# Tuning a minibinder against a DinB family protein

A phenylalanine on the target, flanked by a proline and a second phenylalanine, offers binders a distinctly greasy ridge. The target is a DinB family protein from a Planctomycetales bacterium, and our starting binder has 68 residues and three helices.

Target: MFERELAINRLHMMQFETIVADVDDASFFQPGAGHGLSPMWIVGHLAATADYGCQMLRRTGEPTSLIRLFGPGTSGAVDRDCGLERNDVCAALLEGYRGLQQAAAGADDDILSQPQPLPFFKGTPIETTMDLVAYMLTSHCAFHLAQLSSCRRELGFPPLV

Starting binder: RLYIDYSDEEKKESYDFYKNLYELNYPNLSEKAKEILESFFDVYEKDVDDDDKFNEAAYELAQYFIGQ

This is the structural model for those sequences.
Amino acid sequence: MFERELAINRLHMMQFETIVADVDDASFFQPGAGHGLSPMWIVGHLAATADYGCQMLRRTGEPTSLIRLFGPGTSGAVDRDCGLERNDVCAALLEGYRGLQQAAAGADDDILSQPQPLPFFKGTPIETTMDLVAYMLTSHCAFHLAQLSSCRRELGFPPLV
Amino acid sequence: RLYIDYSDEEKKESYDFYKNLYELNYPNLSEKAKEILESFFDVYEKDVDDDDKFNEAAYELAQYFIGQ
Repeated sequence: MFERELAINRLHMMQFETIVADVDDASFFQPGAGHGLSPMWIVGHLAATADYGCQMLRRTGEPTSLIRLFGPGTSGAVDRDCGLERNDVCAALLEGYRGLQQAAAGADDDILSQPQPLPFFKGTPIETTMDLVAYMLTSHCAFHLAQLSSCRRELGFPPLV
Repeated sequence: RLYIDYSDEEKKESYDFYKNLYELNYPNLSEKAKEILESFFDVYEKDVDDDDKFNEAAYELAQYFIGQ
């Protein structure tokens, strides 16, 4: 289950590490001009998304503490006094997706067949928990990594392609 | 544009989800997110039986959040 999505997400983690390797703490809070999202928000948002995916698959009851700063609808201009720094959210992203990869690989078919819980996907092809997890491992992650790469280019770092 | 035939229960589930999101993520919500969410709450609270108004508000909200 999820063999292709897991392979893609493992590549995404390698891409992530390359993209952020030389972006410093001060630059992490600089919003990108085109989308208004800072690297801090983008990385924190992906970490929160991965944790949410784990919670769906393991049916844990507590939302991640990251959701208040980085959840859907939050400002991409993250306050420097938020209590977190670059290394916190980078570690959280990698740990979050490692956990999501493990949960997805061992996921129960009964859980995967349940309707996905997000009303903004209602009426779309994202109908089940399985569909949503596949999206989180692949397209959602890739979308935000592209925004992160755009931030990197705006800061003057060399392109990685 | 997508039109969905929401049951009363589905309308309530959508409202409860977004209300919880609003309360949980406040005060870190962007001004645009606050505006879109508050507009949707107003439609639910005042005009929930108007399916066209509910659909329009739910569609605008979904388009915003799908991009997140």

The ridge centers on target Phe120. The site also includes a loop from Gly71 to Ser75, plus His45, His140 and His144. Every structure and outcome here is a model's prediction, untested by experiment.

Each round makes substitutions in the template, the best design so far. Substituted residues belong to the binder, and their contact partners belong to the target.

## Round 1: E10I, Y18V, L21I, S30N

Glu10 forms a salt bridge with Lys122, Tyr18 meets Pro119 and Phe120, Leu21 touches Pro72, and Ser30 hydrogen-bonds to Gly73. Is this variant a poorer binder?

Result: Yes, it is predicted to be far poorer. The model cannot place it reliably. Losing both the salt bridge and the aromatic ring may be too costly.

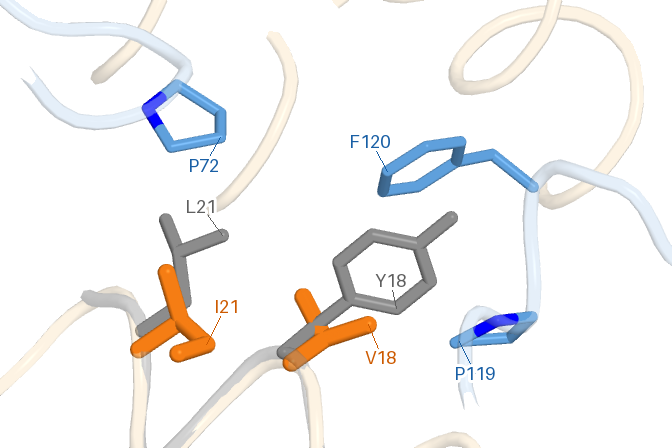
Y18V and L21I overlaid on the template pose near Pro72, Pro119 and Phe120, with old side chains gray, new ones orange and target residues blue. In every panel, a dashed line is a polar contact in that particular model; the description keeps to bonds found in a majority of the models.

## Round 2: N25M, S39N, F65L, I66R

Asn25 hydrogen-bonds to the Pro72 backbone, and Ser39 has no lasting partner. Phe65 spans Pro72, Gly73 and Phe120, while Ile66 touches Phe120 and Phe121. Keep, cut or indifferent?

Result: Keep; predicted binding improves, and all four substitutions enter the template. Met25 nestles among Ile67, Gly71, Pro72 and Thr74, and Leu65 still bridges Pro72 and Phe120. Arg66 retains both phenylalanines, reaches Thr124 and hydrogen-bonds to the Phe120 backbone. Long, flexible side chains seem to suit positions 25 and 66, though neither change is tested alone.

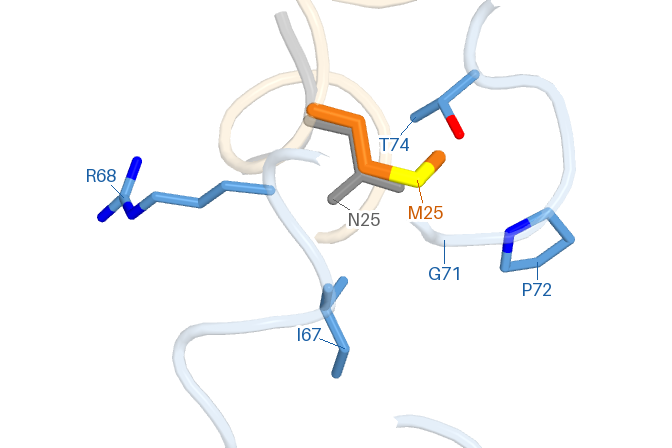
N25M with target Ile67, Arg68, Gly71, Pro72 and Thr74.

## Round 3: Y18F, N20D, R66F

Tyr18 and Arg66 each hydrogen-bond to the Phe120 backbone, while Asn20 has no stable contact. How would you describe the impact on binding?

Result: Negative, most likely. Phe18 still lies against the ridge, but Phe66 touches only Phe121. Neither ring can donate a hydrogen bond, suggesting that this greasy patch also needs polar partners.

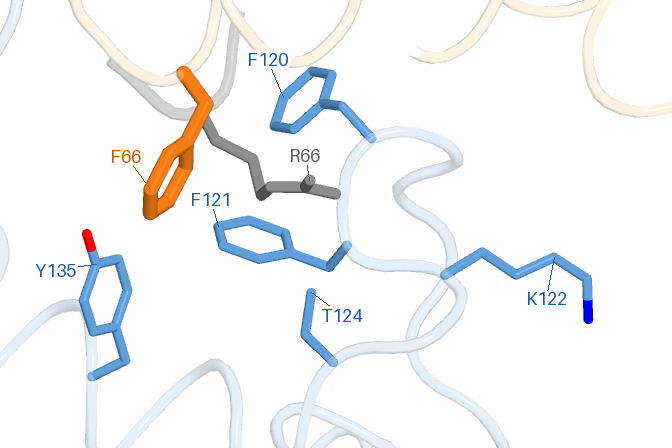
R66F with target Phe120, Phe121, Lys122, Thr124 and Tyr135.

## Round 4: S14A, A33G, I36L

Ser14 grazes Pro119, Ala33 rests on Gly73, and Ile36 has no regular partner. Could these substitutions boost affinity?

Result: Yes, they likely do, and all three join the template. Ala14 settles against Pro119, while Gly33 only brushes Gly73. Alanine favors helices and suits proline's nonpolar ring, so it may contribute to the gain.

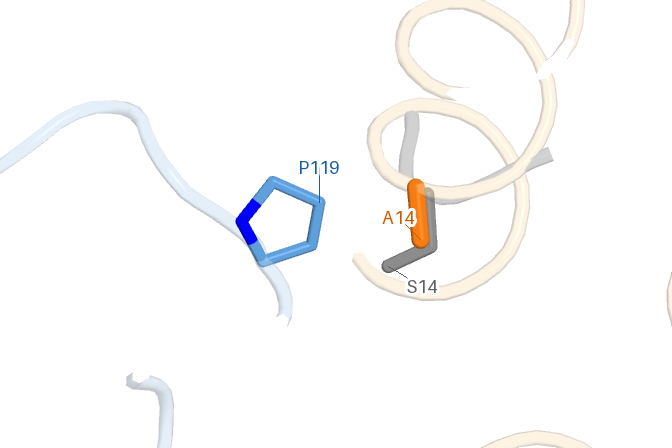
S14A with target Pro119.

## Round 5: L21M, L37Y, K53L

Leu21 now just skims Ile67 and Pro72. Leu37 and Lys53 do not engage the target. How would binding shift?

Result: It would likely weaken sharply, and no dependable complex emerges. The contacts do not explain this, although the binder's own fold could be disturbed.

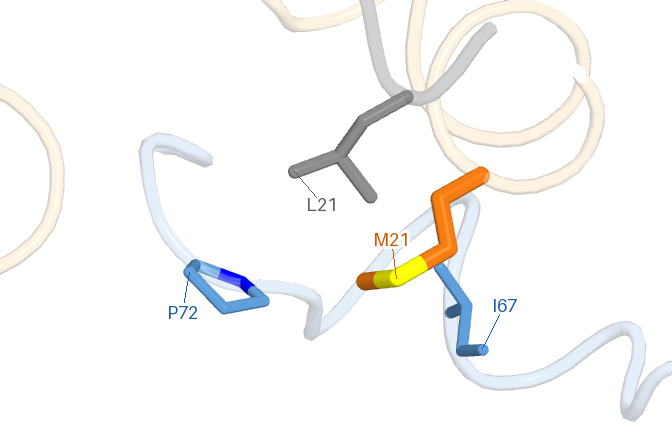
L21M with target Ile67 and Pro72.

## Round 6: E10D, F17K, Q68N

Glu10 pairs with Lys122, and Phe17 covers Leu118 and Pro119. The backbone of terminal Gln68 hydrogen-bonds to His45, His140 and His144. Is this variant a poorer binder?

Result: Yes, far poorer in the model, with no trustworthy placement. Lysine puts a charge against nonpolar residues, and the shorter side chains at 10 and 68 may lack reach.

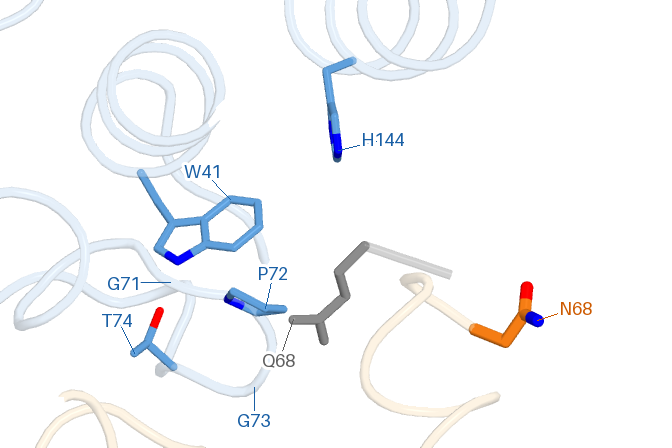
Q68N overlaid on the template pose, with target Trp41, Gly71 to Thr74 and His144.

## Round 7: L21M, K46N, E60D

Leu21 lightly touches Ile67 and Pro72, while Lys46 and Glu60 have no lasting partners. Keep, cut or indifferent?

Result: Indifferent; predicted binding is about flat, so the template stays. Met21 rests on Pro72, but the contacts of Ala14 with Pro119 and Gln68 with Pro72 fade. Tolerance of L21M here points to L37Y or K53L as the trouble in round 5.

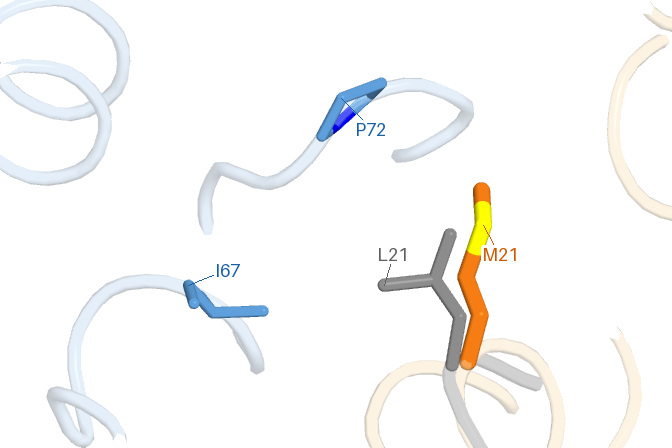
L21M with target Ile67 and Pro72.

## Round 8: N20E, E23D, M25L, K46N

Of these residues, only Met25 steadily meets the target, at Ile67, Gly71, Pro72 and Thr74. What is the impact on binding?

Result: Strongly negative, most likely. The binding mode becomes uncertain. Branched leucine may fit less well than methionine, and aspartate could weaken the first helix.

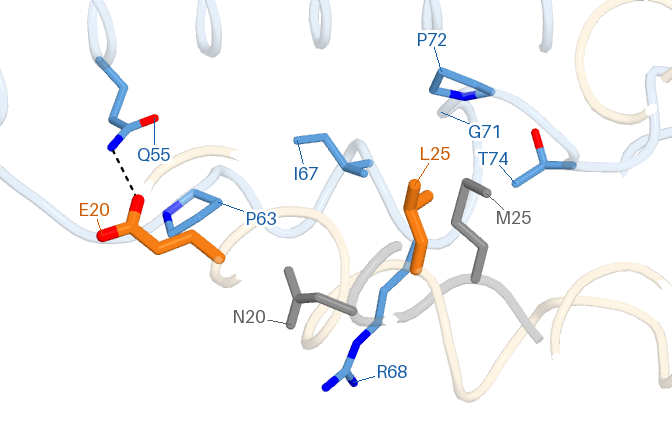
M25L and N20E with target Gln55, Pro63, Ile67, Arg68, Gly71, Pro72 and Thr74.

## Round 9: L24Y, S30I, Y64F

Leu24 brushes Ile67 and Arg68, and Tyr64 brushes Gly73. Ser30 bonds to Gly73 through both backbone and side chain. Could these substitutions boost affinity?

Result: No, they likely reduce it. Tyr24 finds Pro63 and Phe64 leans on Gly73, but Ile30 lacks serine's side-chain bond. Binder Gln68 also loses its bonds to His45 and Gly73. The added packing apparently cannot compensate.

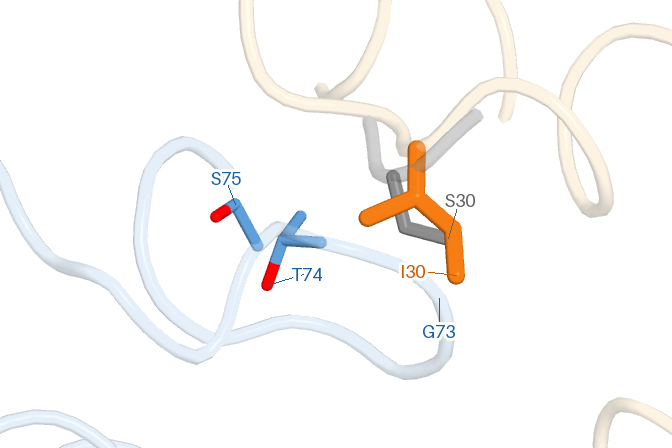
S30I with target Gly73, Thr74 and Ser75.

## Round 10: F17E, L24E, Q68T

Phe17 lies on Leu118 and Pro119, Leu24 sits at the interface's edge, and Gln68 engages the histidines, Pro72 and Gly73. How would binding shift?

Result: It would likely weaken. Glu17 gains a salt bridge with Lys122 but gives up Leu118, and Thr68 keeps only the Gly73 bond. Tyr18 loses its bond to Phe120 too. The new charge pair seems a poor trade.

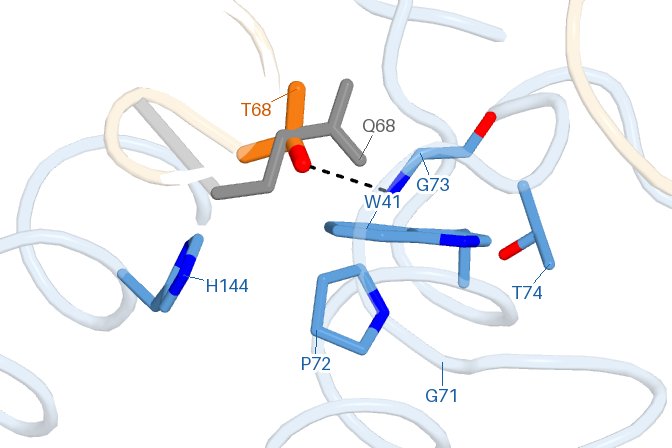
Q68T with target Trp41, Gly71 to Thr74 and His144.

## Round 11: Y6F, L29P, A62V

Tyr6 leans on Lys122, Leu29 on Gly73 and Ala62 on Phe120. Is this variant a poorer binder?

Result: Yes, much poorer by prediction, with no convincing docked arrangement. Proline could distort the binder loop that grips Gly73, or valine could crowd Phe120.

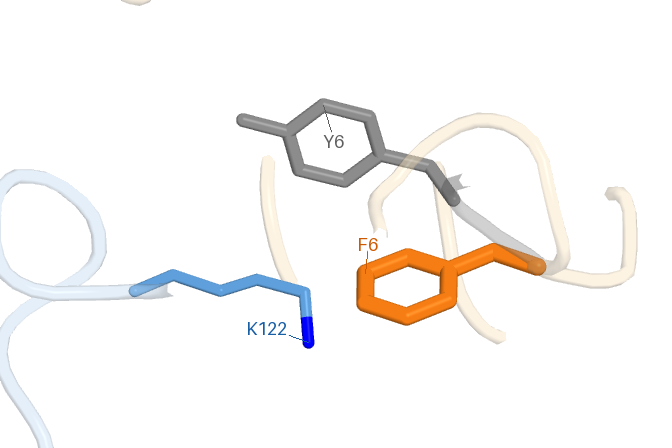
Y6F overlaid on the template pose, with target Lys122.

## Round 12: I4F, L24N, M25L, Y64E

Ile4 touches Lys122, and Met25 lies along Ile67, Gly71, Pro72 and Thr74. Leu24 and Tyr64 make only glancing contacts. Keep, cut or indifferent?

Result: Cut; predicted binding worsens. Phe4 adds Gly123, while Glu64 has no steady partner. Leu25 picks up Arg68 but leaves Gly71 and Pro72, hinting again that methionine fits this loop better.

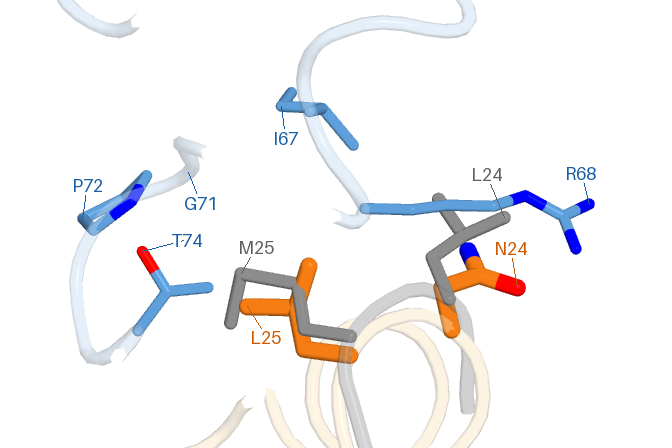
M25L and L24N with target Ile67, Arg68, Gly71, Pro72 and Thr74.

## Round 13: F17W, L29I, R66A

Phe17 covers Leu118 and Pro119, Leu29 meets Gly73, and Arg66 reaches Phe120, Phe121 and Thr124. What is the impact on binding?

Result: Severely negative, most likely. The model settles on no clear orientation. Alanine lacks arginine's reach and side-chain hydrogen bonding, and tryptophan may be too bulky.

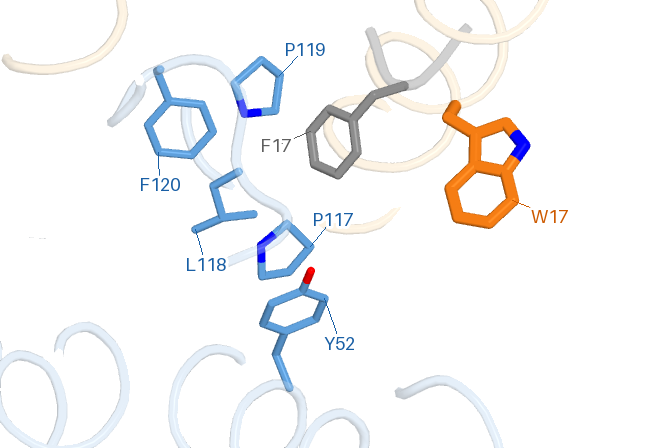
F17W overlaid on the template pose, with target Tyr52 and Pro117 to Phe120.

## Round 14: Y6E, S30A, L65V

Tyr6 rests on Lys122, Ser30 bonds to Gly73, and Leu65 bridges Pro72 and Phe120. Could these substitutions boost affinity?

Result: No, they likely reduce it greatly. Glu6 forms a salt bridge with Lys122, and Val65 keeps both partners. However, Ala30 has no hydroxyl for Gly73, Tyr18 loses its bond to Phe120, and Gln68 loses its bond to Gly73. Hydrogen bonds to the target's backbone again appear important.

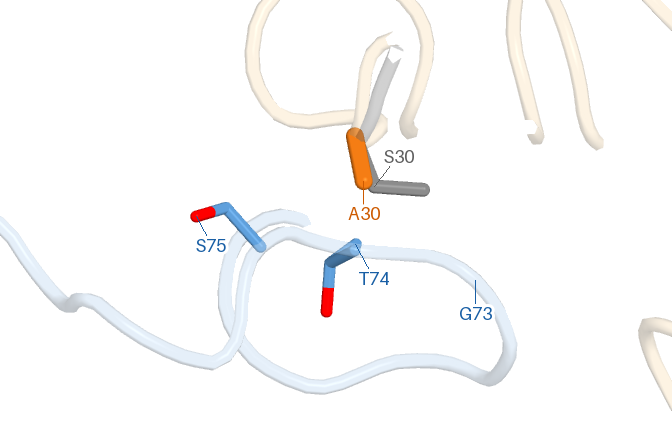
S30A with target Gly73, Thr74 and Ser75.

## Round 15: F17R, Y18R, N28G, R66D

Phe17, Tyr18 and Arg66 surround the ridge. Asn28 hydrogen-bonds to the backbones of Arg68 and Ser75. How would binding shift?

Result: It would likely weaken drastically, and the complex is poorly defined. Replacing aromatic rings with charges probably spoils the nonpolar fit, and Asp66 cannot donate arginine's hydrogen bond.

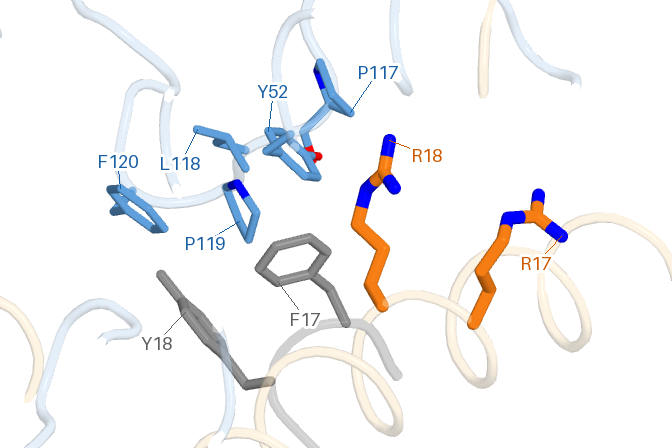
Y18R and F17R overlaid on the template pose, with target Tyr52 and Pro117 to Phe120.

## Round 16: I4V, A14S, L24S, L65F

Ile4 touches Lys122, Ala14 meets Pro119, Leu24 skims Ile67 and Arg68, and Leu65 spans Pro72 and Phe120. Is this variant a poorer binder?

Result: Yes, it is predicted to be far poorer and cannot be positioned reliably. Ser14 and Phe65 both occur in the starting design, which does dock, so these reversions are unlikely to be the whole explanation.

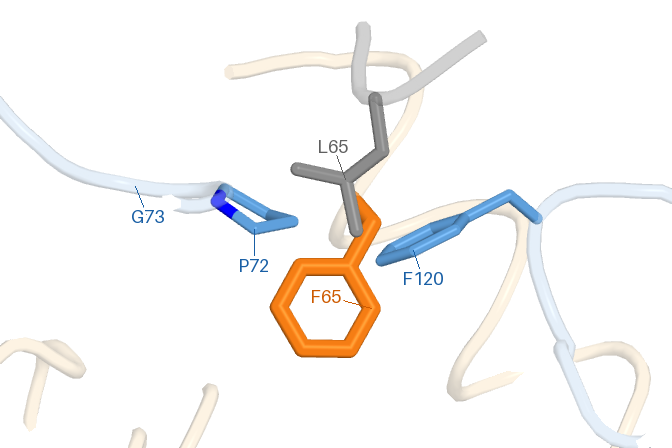
L65F with target Pro72, Gly73 and Phe120.

## What this target wants

The best design is the round 4 template, carrying S14A, N25M, A33G, I36L, S39N, F65L and I66R. It is predicted to bind better than the start, with a confidently modelled interface.

Final binder: RLYIDYSDEEKKEAYDFYKNLYELMYPNLSEKGKELLENFFDVYEKDVDDDDKFNEAAYELAQYLRGQ

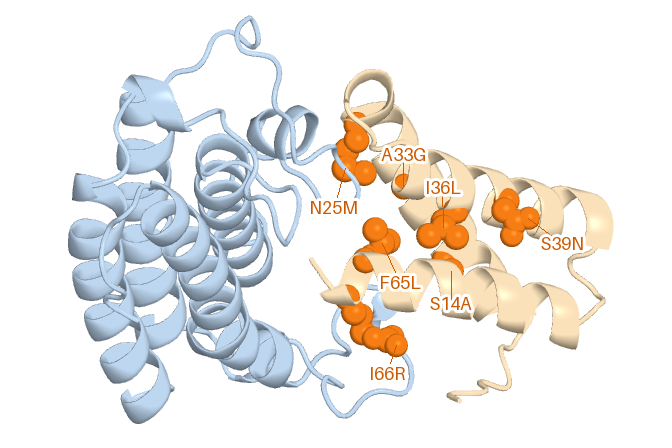
The final complex, with the target pale blue, the binder pale orange and side chains that differ from the start as orange spheres.

Because substitutions come in groups, preferences at single positions are inferences. Around the target's ridge, the predictions favor small nonpolar residues at binder positions 14 and 62, phenylalanine at 17 and leucine at 65. Tyr18 and Arg66 add packing together with hydrogen bonds to the Phe120 backbone. Nearby, Glu10 supplies a negative charge for target Lys122.

Along the target's loop, the predictions favor flexible, nonpolar Met25, with Asn28 and Ser30 as small polar partners for exposed backbone. A terminal Gln68 keeps the binder's backbone against the histidines.

The models argue against placing charges at 17 or 18, removing side-chain hydrogen-bond donors at 18, 30 or 66, and shortening residue 25 or 68. Even positions away from the interface deserve care, since changes there may unsettle the binder.